# Designing a Minibinder for an Alcohol Dehydrogenase-like Domain, Replacement by Replacement

The target is a bacterial Fe-containing alcohol dehydrogenase-like C-terminal domain-containing protein; the sequence shown may be one domain of it.

Target sequence: MVQSKAALFSVLDPNKTFSLPTRQLANGVVDAFVHVMEQYLTYPVNGQVQDRFAEGLLQTLIEIGPKILEDSADYDTRANLMWAASMALNGLIGAGVPQDWSTHLIGHELTALYGIDHARTLAIVLPANLQVRRQEKREKLLQYAARVWQIVEGDEEQRIDAAITRTRTFFEQLGLPTRLSDYGLGETDIEIIITQLKSHNLTQLGEHKTVSLEISREILETSI

The binder is a minibinder of 63 residues.

Starting binder sequence: NLFAAAREIVYDHKDDPEEAYDKLEELFEEVFEDGDPTEEDIEQAEEAVFLFHIEFPGFDFFR

This is the structural model for those sequences.
Amino acid sequence: MVQSKAALFSVLDPNKTFSLPTRQLANGVVDAFVHVMEQYLTYPVNGQVQDRFAEGLLQTLIEIGPKILEDSADYDTRANLMWAASMALNGLIGAGVPQDWSTHLIGHELTALYGIDHARTLAIVLPANLQVRRQEKREKLLQYAARVWQIVEGDEEQRIDAAITRTRTFFEQLGLPTRLSDYGLGETDIEIIITQLKSHNLTQLGEHKTVSLEISREILETSI
Amino acid sequence: NLFAAAREIVYDHKDDPEEAYDKLEELFEEVFEDGDPTEEDIEQAEEAVFLFHIEFPGFDFFR
Repeated sequence: MVQSKAALFSVLDPNKTFSLPTRQLANGVVDAFVHVMEQYLTYPVNGQVQDRFAEGLLQTLIEIGPKILEDSADYDTRANLMWAASMALNGLIGAGVPQDWSTHLIGHELTALYGIDHARTLAIVLPANLQVRRQEKREKLLQYAARVWQIVEGDEEQRIDAAITRTRTFFEQLGLPTRLSDYGLGETDIEIIITQLKSHNLTQLGEHKTVSLEISREILETSI
Repeated sequence: NLFAAAREIVYDHKDDPEEAYDKLEELFEEVFEDGDPTEEDIEQAEEAVFLFHIEFPGFDFFR
């Protein structure tokens, strides 16, 4: 009883419940990556320090992700993942900047309805979310393309296309399929998901509160 | 699944974070003390705690 209560308390404390060693490491890389993206790919507020920290974390995750597939027991790789995941969630990169979370909140419906792993729901939703909302995220998507992926050639639309493609390809490289259809879901499931979002009053998501049910539907349709 | 149950507790008690916390504790107690928790259960519980923090920023866990 006492030991069990202590374990439950540990699960409920976010500083104690974040754990990388007992989970699929590839899922951990994507989870950390998307947590950073939801605080980074928002509207600009001249958060130079927060942006640089976020960009450094993203670059680190891009470098160590494939290494985890090659040698999941490597101490340095696991340690860097633990550091990156901790920094993604400790409030540092999100302090004083806009935060999105629409990818997470939409993805939560997929976990709740279909039992899809949390990180996999993020891999499905984020690339589609960026595609649908690219106009409102334009400045930061161009910055992301240049600073994280070194995409500097082509016109602005081409660079944004390339950055979204690299993001999707990165998740797939780590073994996480990125389409609803990869999980056996399609158009008929989207209306069920939208009904759940409505029932939970999740109708104005995102850093501008502009992700209505119609925009969430477009995101989900784009992810098929 | 555990995440679905935990999420409904959070959303059913949006105006009462104390009750949401108590209900989550009861749910987690059933899974982690009385059952054989899987790796999926642990991951889902961690995500439910993250959702709790989004919905109830500033809630004091040390009570």

The site lies mostly on target helices. One stretch, S4 to L12, offers the greasy residues L8, F9, V11 and L12 beside the charged K5. Another, H104 to A112, mixes histidines with E109 and the small A112. H35, H118 and H200 add further histidines, W101 a broad aromatic surface, and D31 and D117 negative charge.

Structures and outcomes here are all computed, not measured, so every statement about binding is a prediction. Each candidate is compared with the template, the best design so far. The starting template has no settled modelled placement on the target, so its contacts cannot be described.

## E43->K with E46->V

Both replacements fall on binder helix 3. One reverses a charge; the other exchanges a charged side chain for a small hydrophobic one. What the two glutamates touch is unknown.

In silico, the affinity of the E43->K, E46->V variant declines relative to the template, which stays unchanged. The candidate has no settled placement either, so contacts cannot explain the result or divide it between the two replacements.

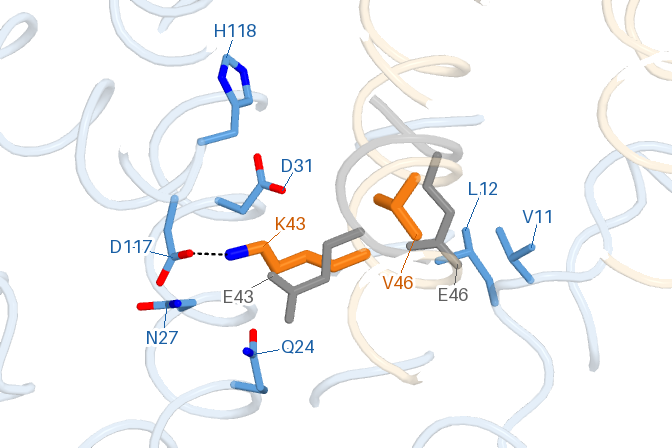
Close-up of E43->K and E46->V, with old side chains gray, new ones orange, and target residues V11, L12, Q24, N27, D31, D117 and H118 blue. Here and below, any dashes link polar atoms that lie close in one sampled model; the text goes by what most predictions agree on, which may be fewer bonds.

## F3->Y

F3 sits on binder helix 1. Tyrosine keeps the aromatic ring and adds a polar hydroxyl. The old residue's contacts are again unresolved.

Computationally, the binder carrying F3->Y binds unfavorably compared with the template, and phenylalanine is kept. No reliable contacts emerge for Y3. The added polarity may be the cost, but the model does not show it.

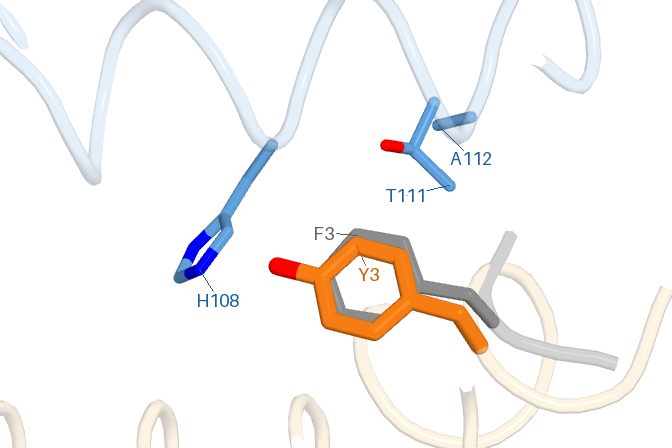
Close-up of F3->Y beside target residues H108, T111 and A112.

## R7->Q

Position 7 is also on helix 1. The replacement removes a positive charge and leaves a neutral, polar amide. No contact can be assigned to R7.

R7->Q: a far better binder, by prediction, and the new template. The modelled placement is now confident. Q7 hydrogen-bonds to the target's E109 and packs against its H200. A neutral side chain that can hydrogen-bond plausibly suits this polar spot, though what arginine did there remains unknown.

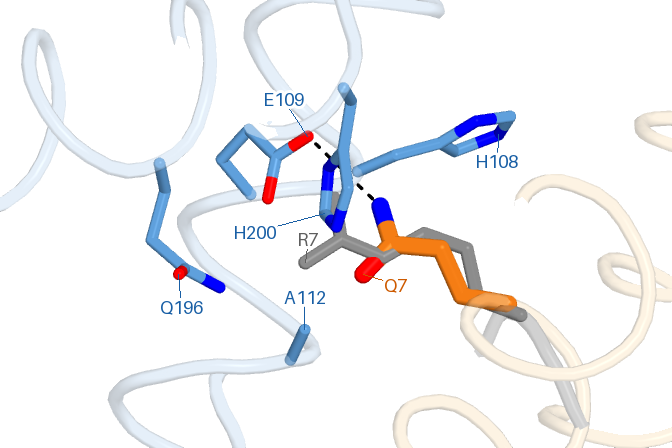
Close-up of R7->Q beside target residues H108, E109, A112, Q196 and H200.

## E25->D with E46->Q

E25, on helix 2, makes only slight contact with the target's K5. E46, on helix 3, has no steady partner. The first replacement shortens an acid; the second neutralizes one.

The predicted affinity of the E25->D, E46->Q variant, set against the template, comes out about even, and the template stays. D25 loses its slight contact, while Q46 packs on V11 and hydrogen-bonds to that residue's backbone. The binder's E39 also loses its salt bridge with R23. These gains and losses may offset one another.

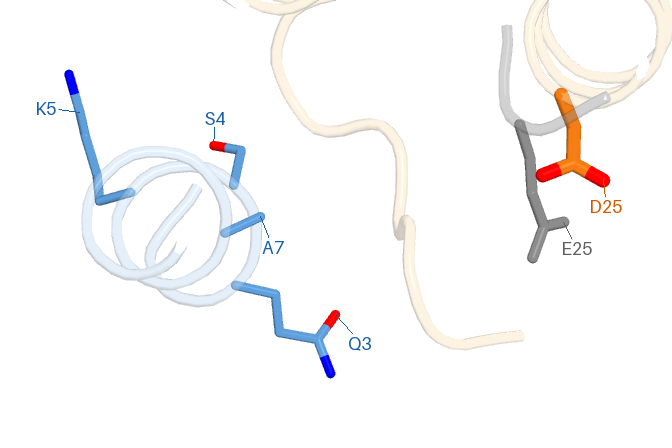
Close-up of E25->D beside target residues Q3, S4, K5 and A7.

## F50->Y

F50, on helix 3, packs against the target's H35, W101 and H104. The replacement again adds a hydroxyl to an aromatic ring.

With F50->Y, predicted binding weakens, and F50 is retained. Y50 still packs on H35 and W101 but no longer on H104. The likely reason is that a polar group fits less well in this aromatic contact.

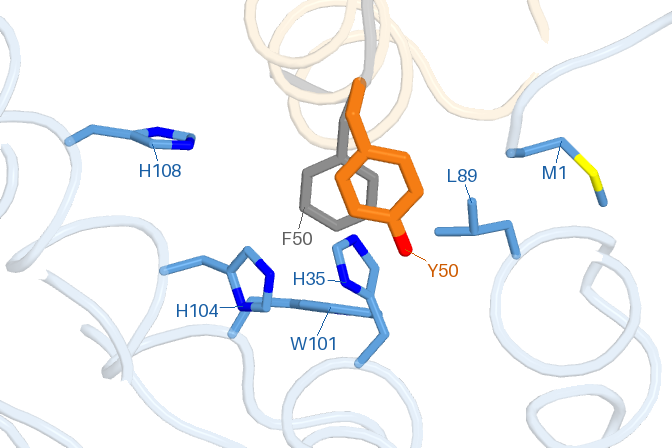
Close-up of F50->Y beside target residues M1, H35, L89, W101, H104 and H108.

## A4->S with L51->I

A4, on helix 1, packs on the target's A112; L51, on helix 3, packs on H108. Serine adds polarity, while isoleucine keeps the size of leucine but changes its branching.

In silico, the affinity of the A4->S, L51->I variant falls far below that of the template, which is left as it was. Both new residues keep their predecessors' partners, but the binder shifts on the target. E47 loses its packing on H108, and F50 trades H35 for H108. The shift may underlie the loss; which replacement causes it is unresolved.

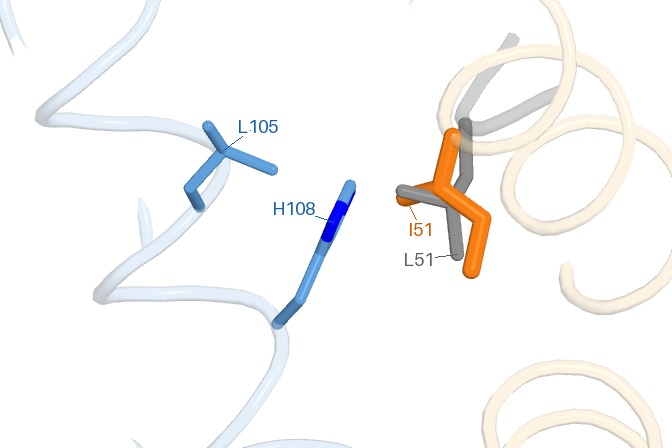
Close-up of L51->I beside target residues L105 and H108.

## E39->D

E39, on helix 3, packs on the target's P21 and forms a salt bridge with R23. Aspartate keeps the charge on a shorter side chain.

Computationally, the binder carrying E39->D binds about as well as the template, which is not replaced. D39 only grazes P21 and Q24, the salt bridge is gone, and the placement shifts. The shorter reach probably accounts for the lost contacts, which seem to matter little to the prediction.

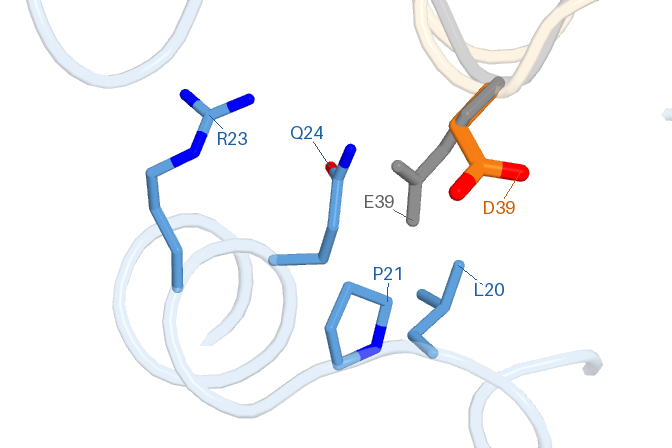
Close-up of E39->D beside target residues L20, P21, R23 and Q24.

## F28->L

F28, on helix 2, packs on the target's L8. Leucine is smaller and not aromatic, but still hydrophobic.

F28->L: essentially no change in predicted binding, so the template stands. L28 makes only light contact with L8 and V11. Retained hydrophobic character may be enough here.

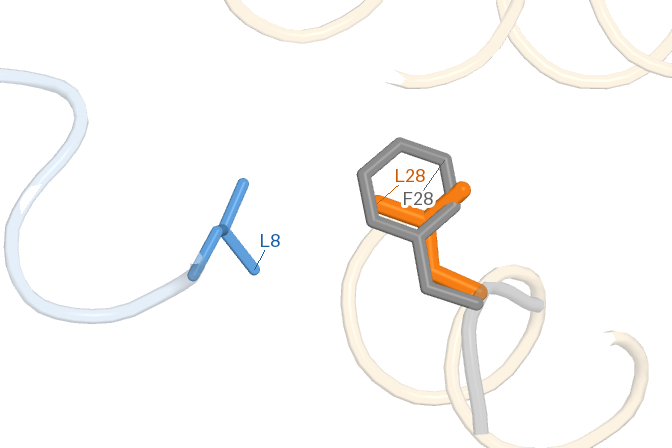
Close-up of F28->L beside target residue L8.

## E25->I with I42->R

E25 still barely reaches the target's K5, and I42, on helix 3, has no steady partner. One replacement puts a hydrophobic side chain where a charge was; the other does the reverse.

The predicted affinity of the E25->I, I42->R variant, set against the template, comes out ahead, and both replacements are carried forward. I25 packs on F9 and R42 on V11. Elsewhere, Y21 hydrogen-bonds to K5, E33 hydrogen-bonds to S4, and F32 packs on L8, while E39 loses its salt bridge with R23. The added packing probably helps, but the pair cannot be separated.

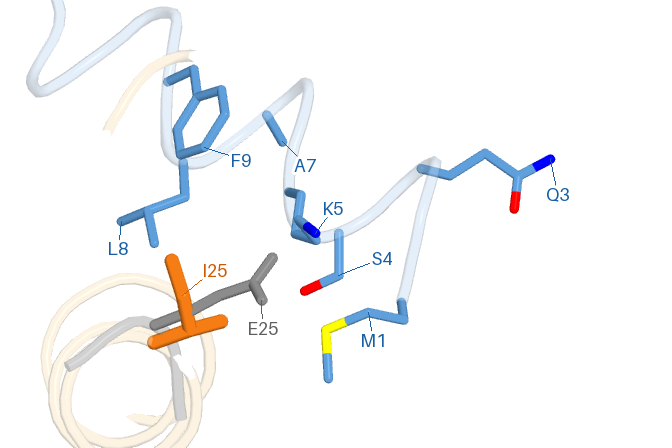
Close-up of E25->I beside target residues M1, Q3, S4, K5, A7, L8 and F9.

## E29->Q with H53->R

E29, on helix 2, hydrogen-bonds to the target's S4. H53, on helix 3, has no steady contact. The first replacement removes a negative charge; the second introduces a strongly basic side chain.

With E29->Q and H53->R, predicted binding holds roughly steady, and the template does not change. Q29 lightly touches M1, V2 and L8, and R53 lightly touches P14. E33 also loses its contacts with S4. Polar contacts with S4 therefore appear dispensable in this prediction.

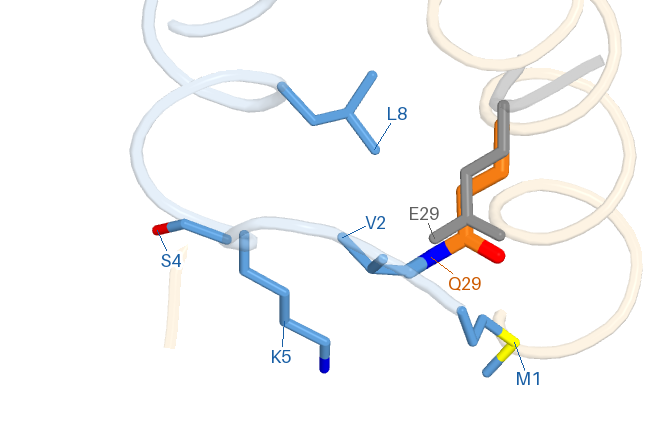
Close-up of E29->Q beside target residues M1, V2, S4, K5 and L8.

## E29->N with L51->V

E29 again starts with its hydrogen bond to the target's S4, and L51 with its packing on H108. Both replacements are shorter than the originals.

In silico, the affinity of the E29->N, L51->V variant declines severely relative to the template, which is kept. N29 has no steady contact, whereas V51 still packs on H108. Y21 loses K5 and F32 loses L8, although E8 and K14 gain contacts with H200, and F62 with L8. Valine's smaller size may weaken the packing, but the two effects are not isolated.

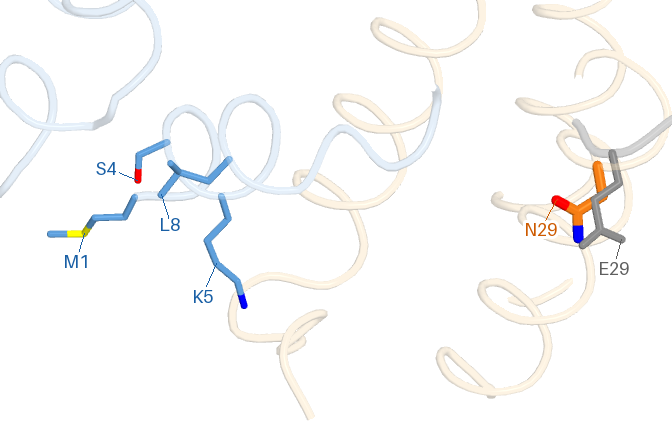
Close-up of E29->N beside target residues M1, S4, K5 and L8.

## Y11->L

Y11, on helix 1, packs on the target's H200 and L202. Leucine removes both the aromatic ring and the hydroxyl.

Computationally, the binder carrying Y11->L binds unfavorably compared with the template, so Y11 remains. L11 keeps H200 but loses L202, and E33 no longer packs on S4. R42 gains a hydrogen bond to the backbone of V11. The smaller side chain probably covers less of the target.

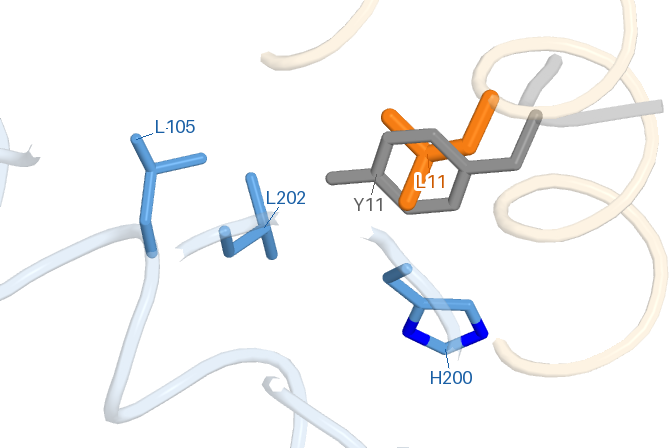
Close-up of Y11->L beside target residues L105, H200 and L202.

## E29->Q alone

Here the glutamine replacement stands without a partner. E29 begins with its hydrogen bond to the target's S4.

E29->Q: about the same predicted binding, and the template is retained. Q29 lightly touches S4, K5 and L8, while Y21 loses its packing on K5. Neutralizing the acid seems tolerable because a polar side chain of similar size remains.

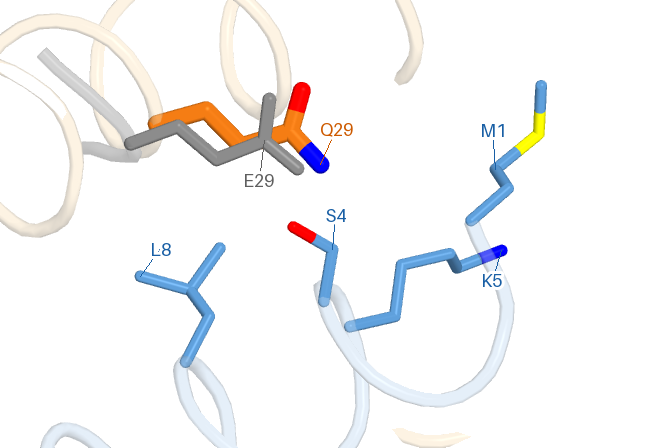
Close-up of E29->Q as a lone replacement, beside target residues M1, S4, K5 and L8.

## E33->D with E40->Q

E33, on helix 2, packs on and hydrogen-bonds to the target's S4. E40, on helix 3, lies near D117, a residue of like charge.

The predicted affinity of the E33->D, E40->Q variant, set against the template, comes out about even; neither replacement is adopted. D33 loses its steady contact, Q40 hydrogen-bonds to the backbone of G115, and E43 loses its hydrogen bond to Q24. Relief from like charge may offset the lost contacts.

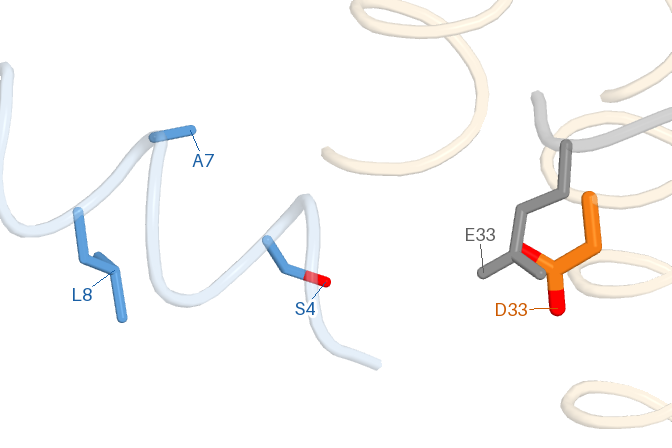
Close-up of E33->D beside target residues S4, A7 and L8.

## E33->D with P37->A

E33 has the same S4 contacts as before, while P37, in a loop, has no steady target contact. Alanine takes away the proline ring.

With E33->D and P37->A, predicted binding is nearly unchanged, and the template stays. D33 only brushes M1 and V2, and A37 touches nothing steadily. I54 gains packing on L105 as E43 loses its hydrogen bond to Q24. The S4 contacts again look expendable.

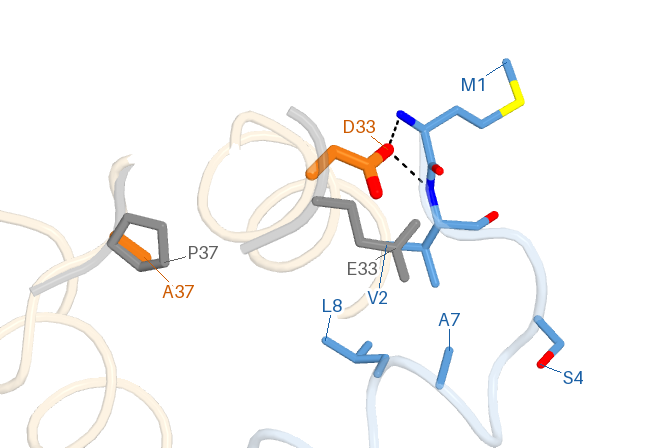
Close-up of E33->D and P37->A beside target residues M1, V2, S4, A7 and L8.

## E55->R

E55, on helix 3, has no steady target contact. Arginine reverses its charge and lengthens the side chain.

In silico, the E55->R variant's affinity is about on par with the template's, and E55 is kept. R55 makes only light contact with L202, which fits a position at the margin of the interface.

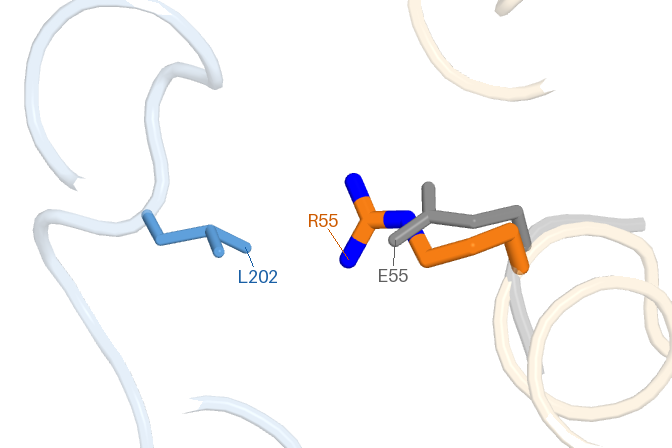
Close-up of E55->R beside target residue L202.

## The final design

The best design carries R7->Q, E25->I and I42->R, and its predicted binding is far better than that of the starting binder.

Final binder sequence: NLFAAAQEIVYDHKDDPEEAYDKLIELFEEVFEDGDPTEEDREQAEEAVFLFHIEFPGFDFFR

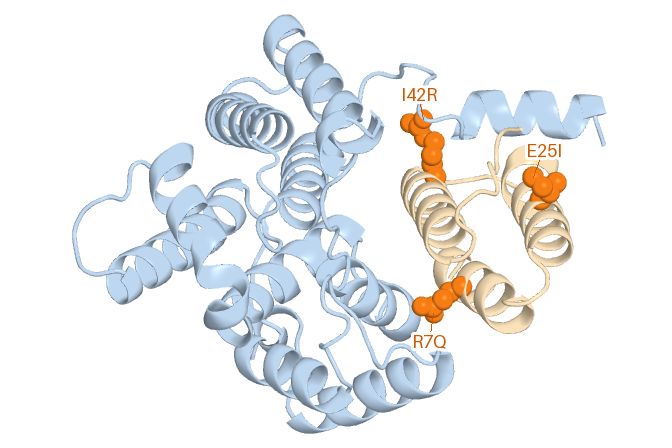
The whole final complex, with the target pale blue, the binder pale orange, and side chains that differ from the start shown as orange spheres.

## What this target wants from a binder

The predictions favor a largely hydrophobic and aromatic interface with selected polar contacts. On helix 1, F3 packs on the target's H108, T111 and A112, and Y11 on H200 and L202. Phenylalanine is preferred to tyrosine at position 3, and tyrosine to leucine at position 11. Between them, Q7 supplies a neutral polar contact to E109, in the one replacement that alone brings a large predicted gain.

On helix 2, I25, F28 and F32 meet the greasy face formed by F9, L8, V11 and L12. Position 28 also accepts leucine. Isoleucine at 25 looks favorable, but its benefit is not separated from that of R42.

On helix 3, F50 calls for a plain aromatic ring against H35, W101 and H104. L51 is best left as leucine: isoleucine and valine both appear in much weaker candidates, though always with a second replacement. E47, never varied, hydrogen-bonds to H108 and H118 and is a sensible residue to preserve.

The acids at 29, 33 and 39 are more forgiving. Losing their contacts with S4 or R23 need not change predicted binding, and glutamine alone is tolerated at 29. Asparagine there remains uncertain, since it was tried only alongside L51->V.

The main things to avoid are an added hydroxyl at positions 3 or 50 and a smaller side chain at position 11. Combining E43->K with E46->V is also disfavored, for reasons the models leave open. Finally, a visible contact is not proof of its importance: several vanish here with little predicted effect.